Side-chain changes in a minibinder against a TetR family regulator

A tyrosine on one of the target's helices meets two helices of the binder at once, beside a patch rich in leucines and edged with charged residues. The target is a TetR family transcriptional regulator from Enterobacteriaceae, and the binder is a helical minibinder of 77 residues.

Target sequence: MSTYDKILRLTDTLIQQRGFLGFSYADLEKEIGIRKASIHHHFPGKTDLGLAYCEYKTGVFSQLDAALHDIPPGVQRLRAYLDAFAGCAEREEMCGVYAMLSDSHQFSSELQKAVSRLAQTEMLILKKRPCFRAEKRRAQVCRPS

Starting binder: SEFARRVRRRLERVARAFPGERDPEIAAPAILNALLGPIGRHAKRKGRPVSEVRDELIEILLNSRDPRDDVVRYLAA

In silico complex, binder last:
């Protein structure tokens, strides 16, 4: 696994635990065992790291979208989507998208836009693969009770 | 309570990130992802699996007349 990939994977972990503003390149250096200069070679500033992280997570969501393709529309598809985040819940951690959103007002304009696009990717997956319940909800609204 | 207010603030942030989205089946995963910490806390306090708490919250978000208040009350209970 490349140094570039190692940095992004650890960044994902630290974002989930502490938020984007809760760690520094010193934390990455300590955990990976590489010099800060090597980190700066890949990511000159923390904004560059944040932008690369958003691309990394977009790829993760694209893989999730592909995996959902074969699951029938309905609550089962919604559950399968959410199963990808069960580990975060068990550890009482944030998902990375929410962690980035919660701090985003403090980011550069460029990073704010990237975080917004990442959040919209999640919504687009759900609109693209709608729950069967949308059709069933229309019937349920009219149910005798 | 301070916990209930924290959950409400997370719900408000999701609403601001996705303005105008009214279909709970579209919004529910974003809401639940914002509440992963609170979900885990509730599951641990009640000795229940995370998947069971998640499923009950899905039911609230899809079927409750006032889903956001009911989510807050559920997690604070």
């Amino acid at each position: 696994m490349s140094t570039y990939d190692k940095i992004l994977r650890l960044t994902d972990t630290l974002i989930q635990q502490r938020g984007f503003l809760g760690f520094s390149y010193a934390d990455l250096e300590k955990e990976i065992g590489i010099r800060k200069a090597s980190i700066h070679h890949h990511f000159p500033g923390k904004t560059d790291l944040g932008l690369a992280y958003c691309e990394y997570k977009t790829g993760v969501f694209s893989q999730l979208d592909a995996a959902l393709h074969d699951i029938p529309p309905g609550v089962q598809r919604l559950r399968a989507y959410l199963d990808a985040f069960a580990g975060c819940a068990e550890r009482e951690e944030m998902c990375g998208v929410y962690a980035m959103l919660s701090d985003s007002h403090q980011f550069s304009s460029e990073l704010q836009k990237a975080v917004s696009r990442l959040a919209q990717t999640e919504m687009l997956i759900l609109k693209k693969r709608p729950c069967f319940r949308a059709e069933k909800r229309r019937a349920q609204v009219c149910r005798p009770s | 309570s301070e916990f209930a207010r924290r959950v409400r603030r997370r719900l408000e942030r999701v609403a601001r990130a996705f303005p105008g989205e009214r279909d709970p089946e579209i919004a529910a995963p974003a809401i639940l992802n914002a509440l992963l910490g609170p979900i885990g806390r509730h599951a641990k306090r009640k000795g229940r699996p995370v998947s069971e708490v998640r499923d009950e919250l899905i039911e609230i978000l899809l079927n409750s007349r006032d889903p956001r208040d009911d989510v807050v009350r559920y997690l604070a209970a």

All structures and outcomes here are computed predictions, not measurements. Each mutant makes one change to the reference, the best design so far, which at first is the starting binder.

1. Is the D55Q mutant a weaker or stronger partner for the target? D55, in binder helix 3, forms a salt bridge with target R79. Prediction: apparently neither. Q55 has no steady target contact, and the binder shifts, gaining contacts with target C131 and F132 while losing some with A89 and E90. Gains may offset losses. The reference keeps D55.

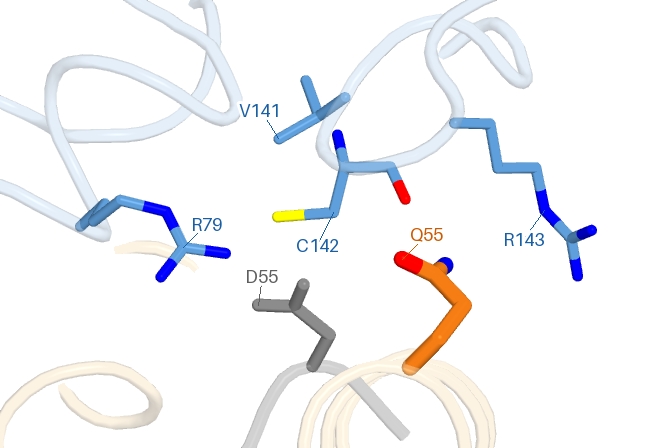
D55Q near target R79, with the old side chain in gray, the new one in orange and target residues in blue. Dashes in these pictures mark polar contacts in a single prediction; a bond that most other predictions lack is treated as absent in the text.

2. Could D55E, which lengthens the same partner of target R79, cost the binder some of its grip? Prediction: yes, the grip loosens. The mutant cannot be placed reliably on the target, so no contacts explain the loss. Preserving the charge is evidently not enough, and D55 stays.

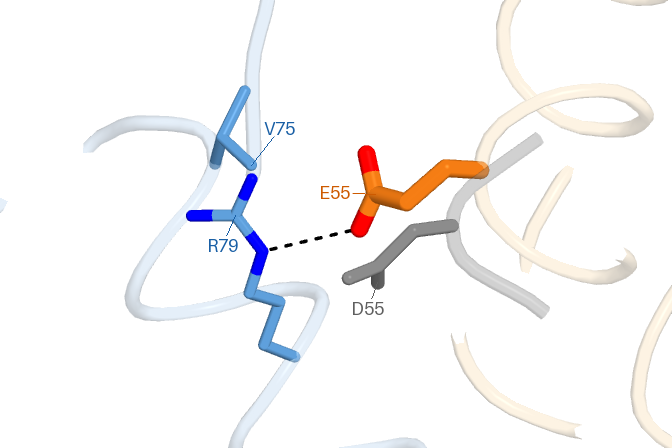
D55E with target V75 and R79.

3. Say we engineer E25I into binder helix 2, where E25 forms a salt bridge with target R133. Gain, loss, or no real change in binding? Prediction: a large gain. I25 rests against target F132, and binder G37 gains a backbone hydrogen bond with target E93. Covering a nonpolar surface probably pays better here than pairing charges. This mutant becomes the reference.

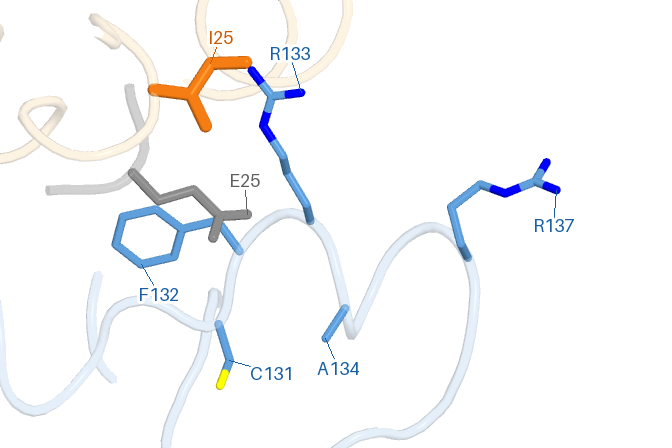
E25I with target C131, F132 and R133.

4. Does R54L make the binder a weaker or stronger partner? R54, in helix 3, touches target L82, pairs with D83 and hydrogen-bonds to the backbone of R79, close to that residue's positive charge. Prediction: apparently neither. L54 only grazes target L82, while binder L36 and V50 add contacts. These, with relief from charge repulsion, may balance the lost bonds. R54 stays.

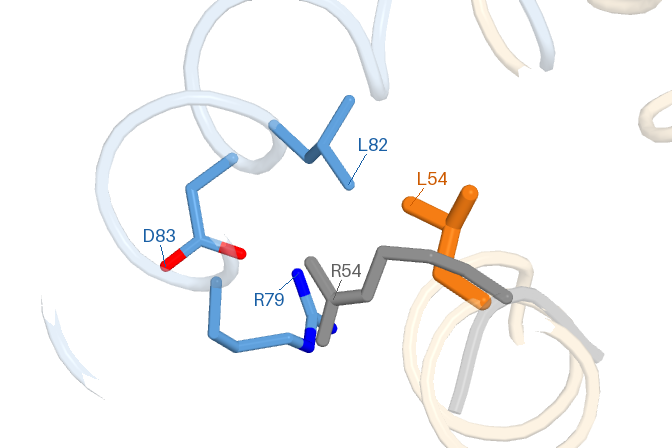
R54L with target R79, L82 and D83.

5. Could R10F loosen the binder's hold? R10, in helix 1, lies against Y98, the target tyrosine that meets two binder helices. Prediction: yes, by a wide margin. Although two aromatic rings can pack well together, no dependable bound arrangement emerges, leaving the cause unclear. The reference keeps R10.

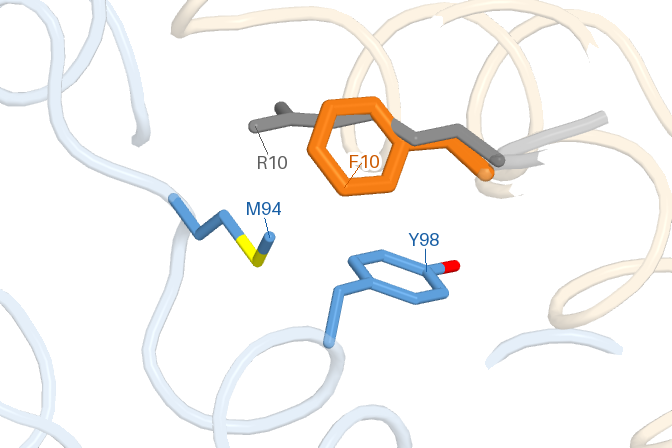
R10F with target M94 and Y98.

6. Say we put P29V into helix 2, where the proline touches target L78, Y81 and L126. Gain, loss, or no real change? Prediction: no real change. V29 touches the same three residues, probably because valine and proline are nonpolar and similar in size. The change is not carried forward.

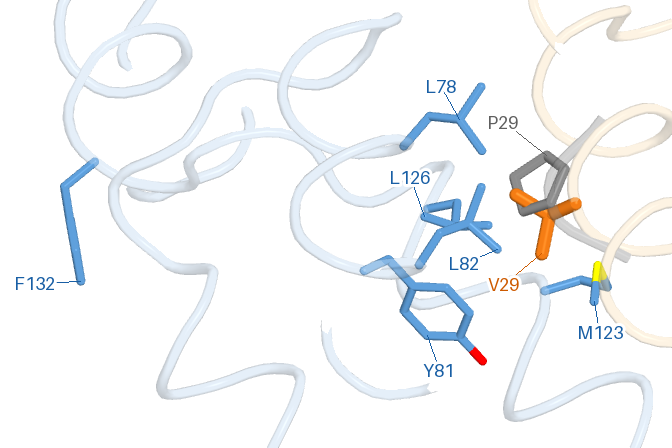
P29V with target L78, Y81 and L126.

7. Is the G37P mutant a weaker or stronger partner? G37, in helix 2, shares a backbone hydrogen bond with target E93. Prediction: stronger, it appears. That bond is gone, but the proline ring nestles against the target loop at E92, E93 and M94. Added packing, and perhaps a stiffer backbone, seems to outweigh the loss. G37P joins E25I in the reference.

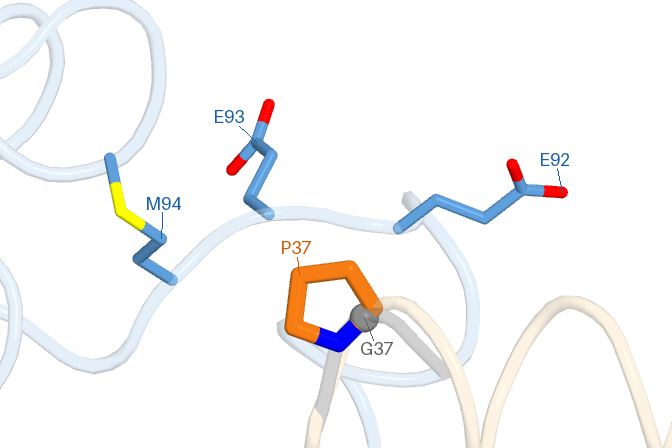
G37P with target E92, E93 and M94.

8. Could A17L cost the binder some grip? A17, in helix 1, sits against target L101. Prediction: yes, the grip loosens. L17 still reaches only L101, and binder R13 loses a hydrogen bond to target Y98. The extra bulk may nudge helix 1 out of position. A17 stays.

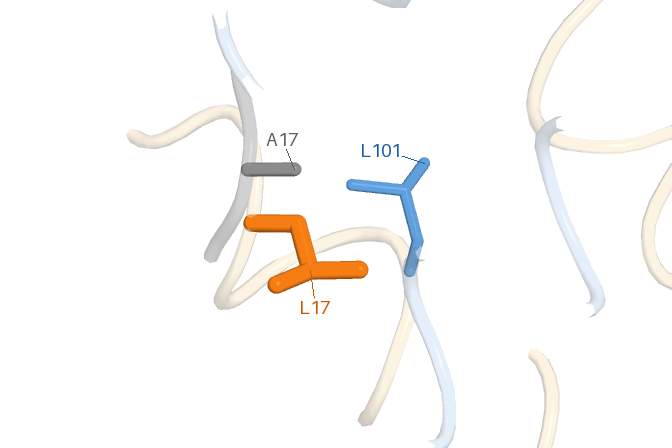
A17L with target L101.

9. Say we introduce A34W in helix 2, where the alanine touches target Y98. Gain, loss, or no real change? Prediction: a large loss. W34 spreads across target M94, Y98, L101 and S102, but binder R10 and R13 both lose hold of Y98. The large ring appears to displace interactions worth more than its own. The reference keeps A34.

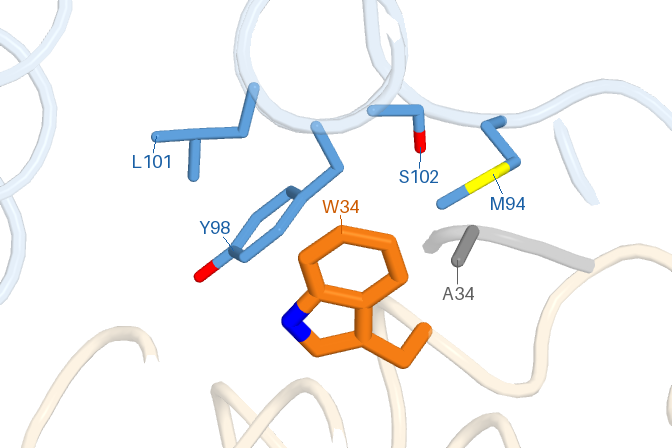
A34W with target M94, Y98, L101 and S102.

10. Is the R13W mutant a weaker or stronger partner? R13, in helix 1, hydrogen-bonds to target Y98 and lies against both Y98 and S102. Prediction: weaker, it appears. W13 touches target L101 instead, and binder V14, A17 and F18 each lose a contact. A rigid ring probably fits less well than a flexible polar chain. R13 stays.

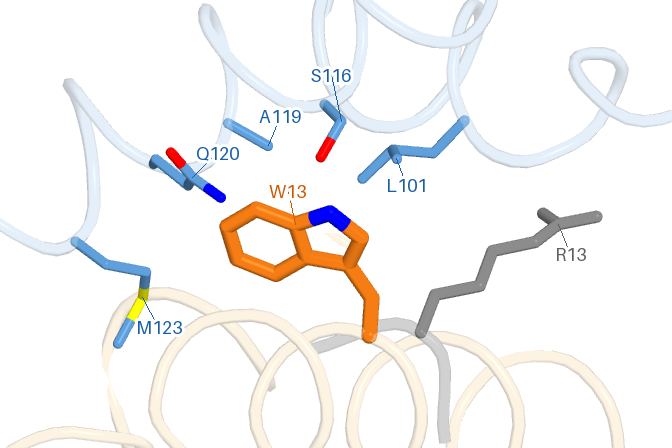
R13W, with the old binder laid onto the new pose, near target L101, A119, Q120 and M123.

11. Could P29A weaken the binder's hold? In the reference, P29 still meets target L78, Y81 and L126. Prediction: no, the hold tightens greatly. A29 touches only Y81, but new hydrogen bonds link binder N33 to target Y81 and the backbone of binder A17 to target Q120. Binder I25 also reaches target L78, although binder E21 loses its salt bridge to target K127. A small residue that favors helices may let the binder seat better. P29A enters the reference.

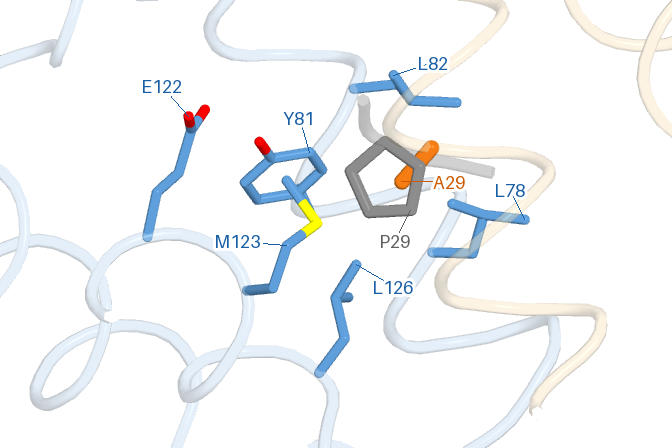
P29A with target L78, Y81 and L126.

12. Say we make R13Q, replacing the arginine that contacts target Y98 and S102. Gain, loss, or no real change? Prediction: no real change. Q13 keeps the hydrogen bond to Y98 and the contact with S102. Taken with the tryptophan result, this suggests that these contacts matter more than positive charge. The reference retains R13.

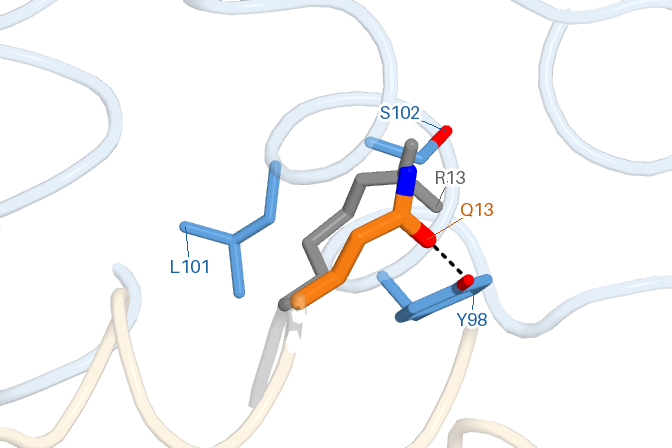
R13Q with target Y98, L101 and S102.

13. Does V50I give a weaker or stronger partner? V50, in helix 3, rests on target A89 and E90. Prediction: apparently neither. I50 meets the same pair, so its extra carbon seems to add little. Binder R13 loses its hydrogen bond to target Y98, suggesting that this bond alone is not decisive. V50 stays.

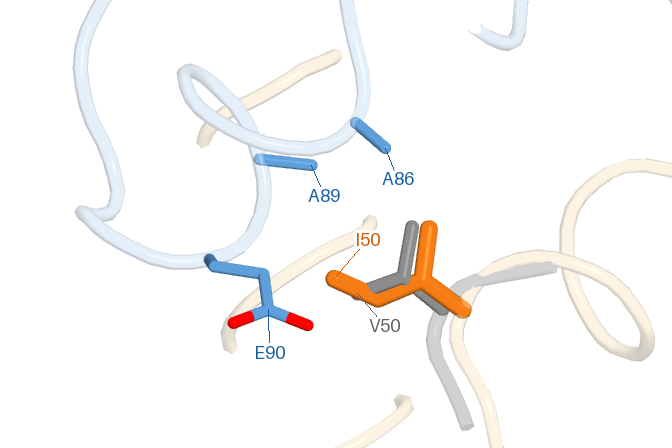
V50I with target A86, A89 and E90.

14. Could A17S cost the binder some grip? A17 now touches target L101 and bonds through its backbone to target Q120. Prediction: no, the grip stays about as before. S17 keeps the L101 contact, though not the hydrogen bond. Given the leucine result, small size seems to count for more here than polarity. The reference keeps A17.

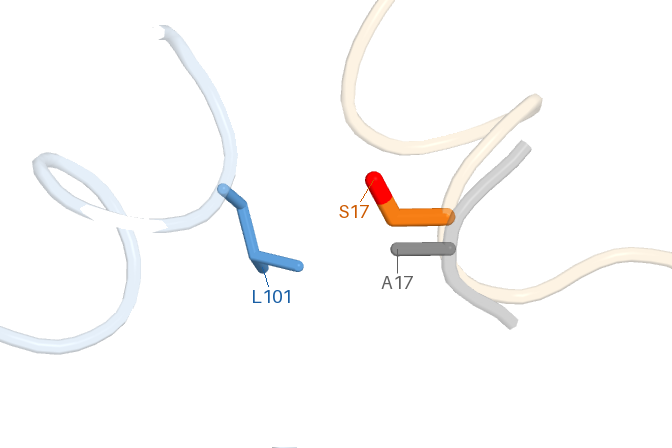
A17S with target L101.

15. Say we engineer A29L into helix 2, where the alanine touches only target Y81. Gain, loss, or no real change? Prediction: a large loss. L29 reaches target L78, Y81, L82, M123 and L126, but both hydrogen bonds that arrived with alanine disappear, as does the contact of binder N33 with target F85. Leucine probably acts as a wedge, despite its nonpolar surroundings. A29 stays.

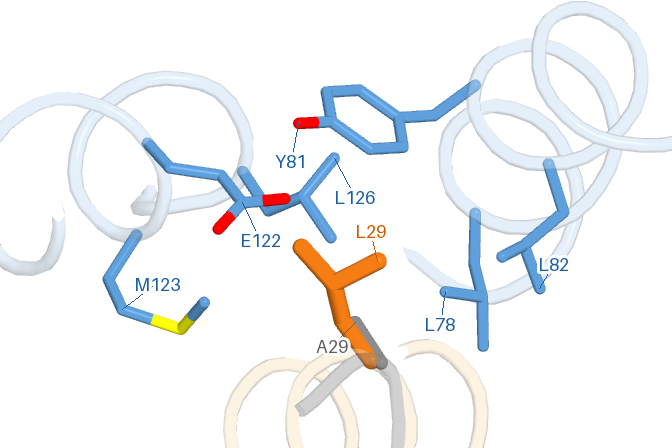
A29L with target L78, Y81, L82, M123 and L126.

16. Is the R10E mutant a weaker or stronger partner? The change reverses the charge of a helix 1 residue lying against target Y98. Prediction: apparently neither. E10 still lies against Y98 and adds a hydrogen bond to it. A flexible polar chain of either charge seems acceptable where phenylalanine is not. R10 stays.

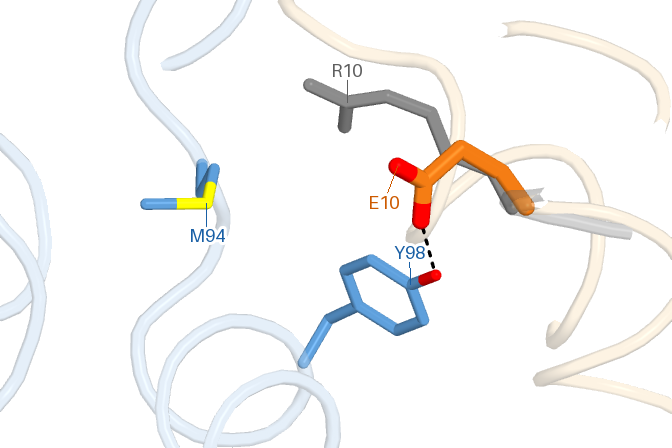
R10E with target M94 and Y98.

The best design carries E25I, P29A and G37P. It is predicted to bind far better than the starting binder, and its interface is modelled with confidence.

Final sequence: SEFARRVRRRLERVARAFPGERDPIIAAAAILNALLPPIGRHAKRKGRPVSEVRDELIEILLNSRDPRDDVVRYLAA

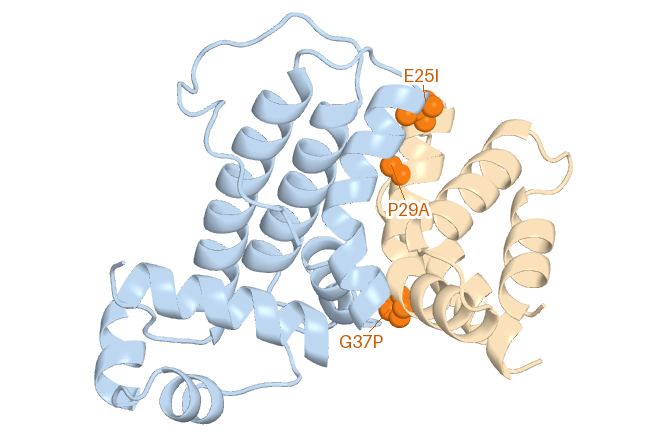
The whole final complex, with the target in pale blue, the binder in pale orange and the side chains that differ from the start as orange spheres.

The predictions favor a binder whose helix 2 carries the center of the interface. Position 25 does better with nonpolar isoleucine, which ends up against target G74, V75 and L78, and position 37 with proline against the target loop from E92 to M94. Alanine suits positions 29 and 34, facing target Y81 and Y98 respectively. Between them, binder N33 hydrogen-bonds to target Y81 and E122, while binder F18, I26, L32, L36 and I58 supply nonpolar packing, though none of these six is varied here.

On helix 1, the predictions favor flexible polar side chains at 10 and 13, beside target Y98, and a small one at 17. Helix 3 tolerates V50I, R54L and D55Q without benefit, but fares worse with D55E. The main things to avoid are the aromatic rings tried at 10, 13 and 34, and leucine at 17 or 29. On this target, a larger side chain can touch more residues and still lower predicted binding, apparently by costing its neighbors their contacts.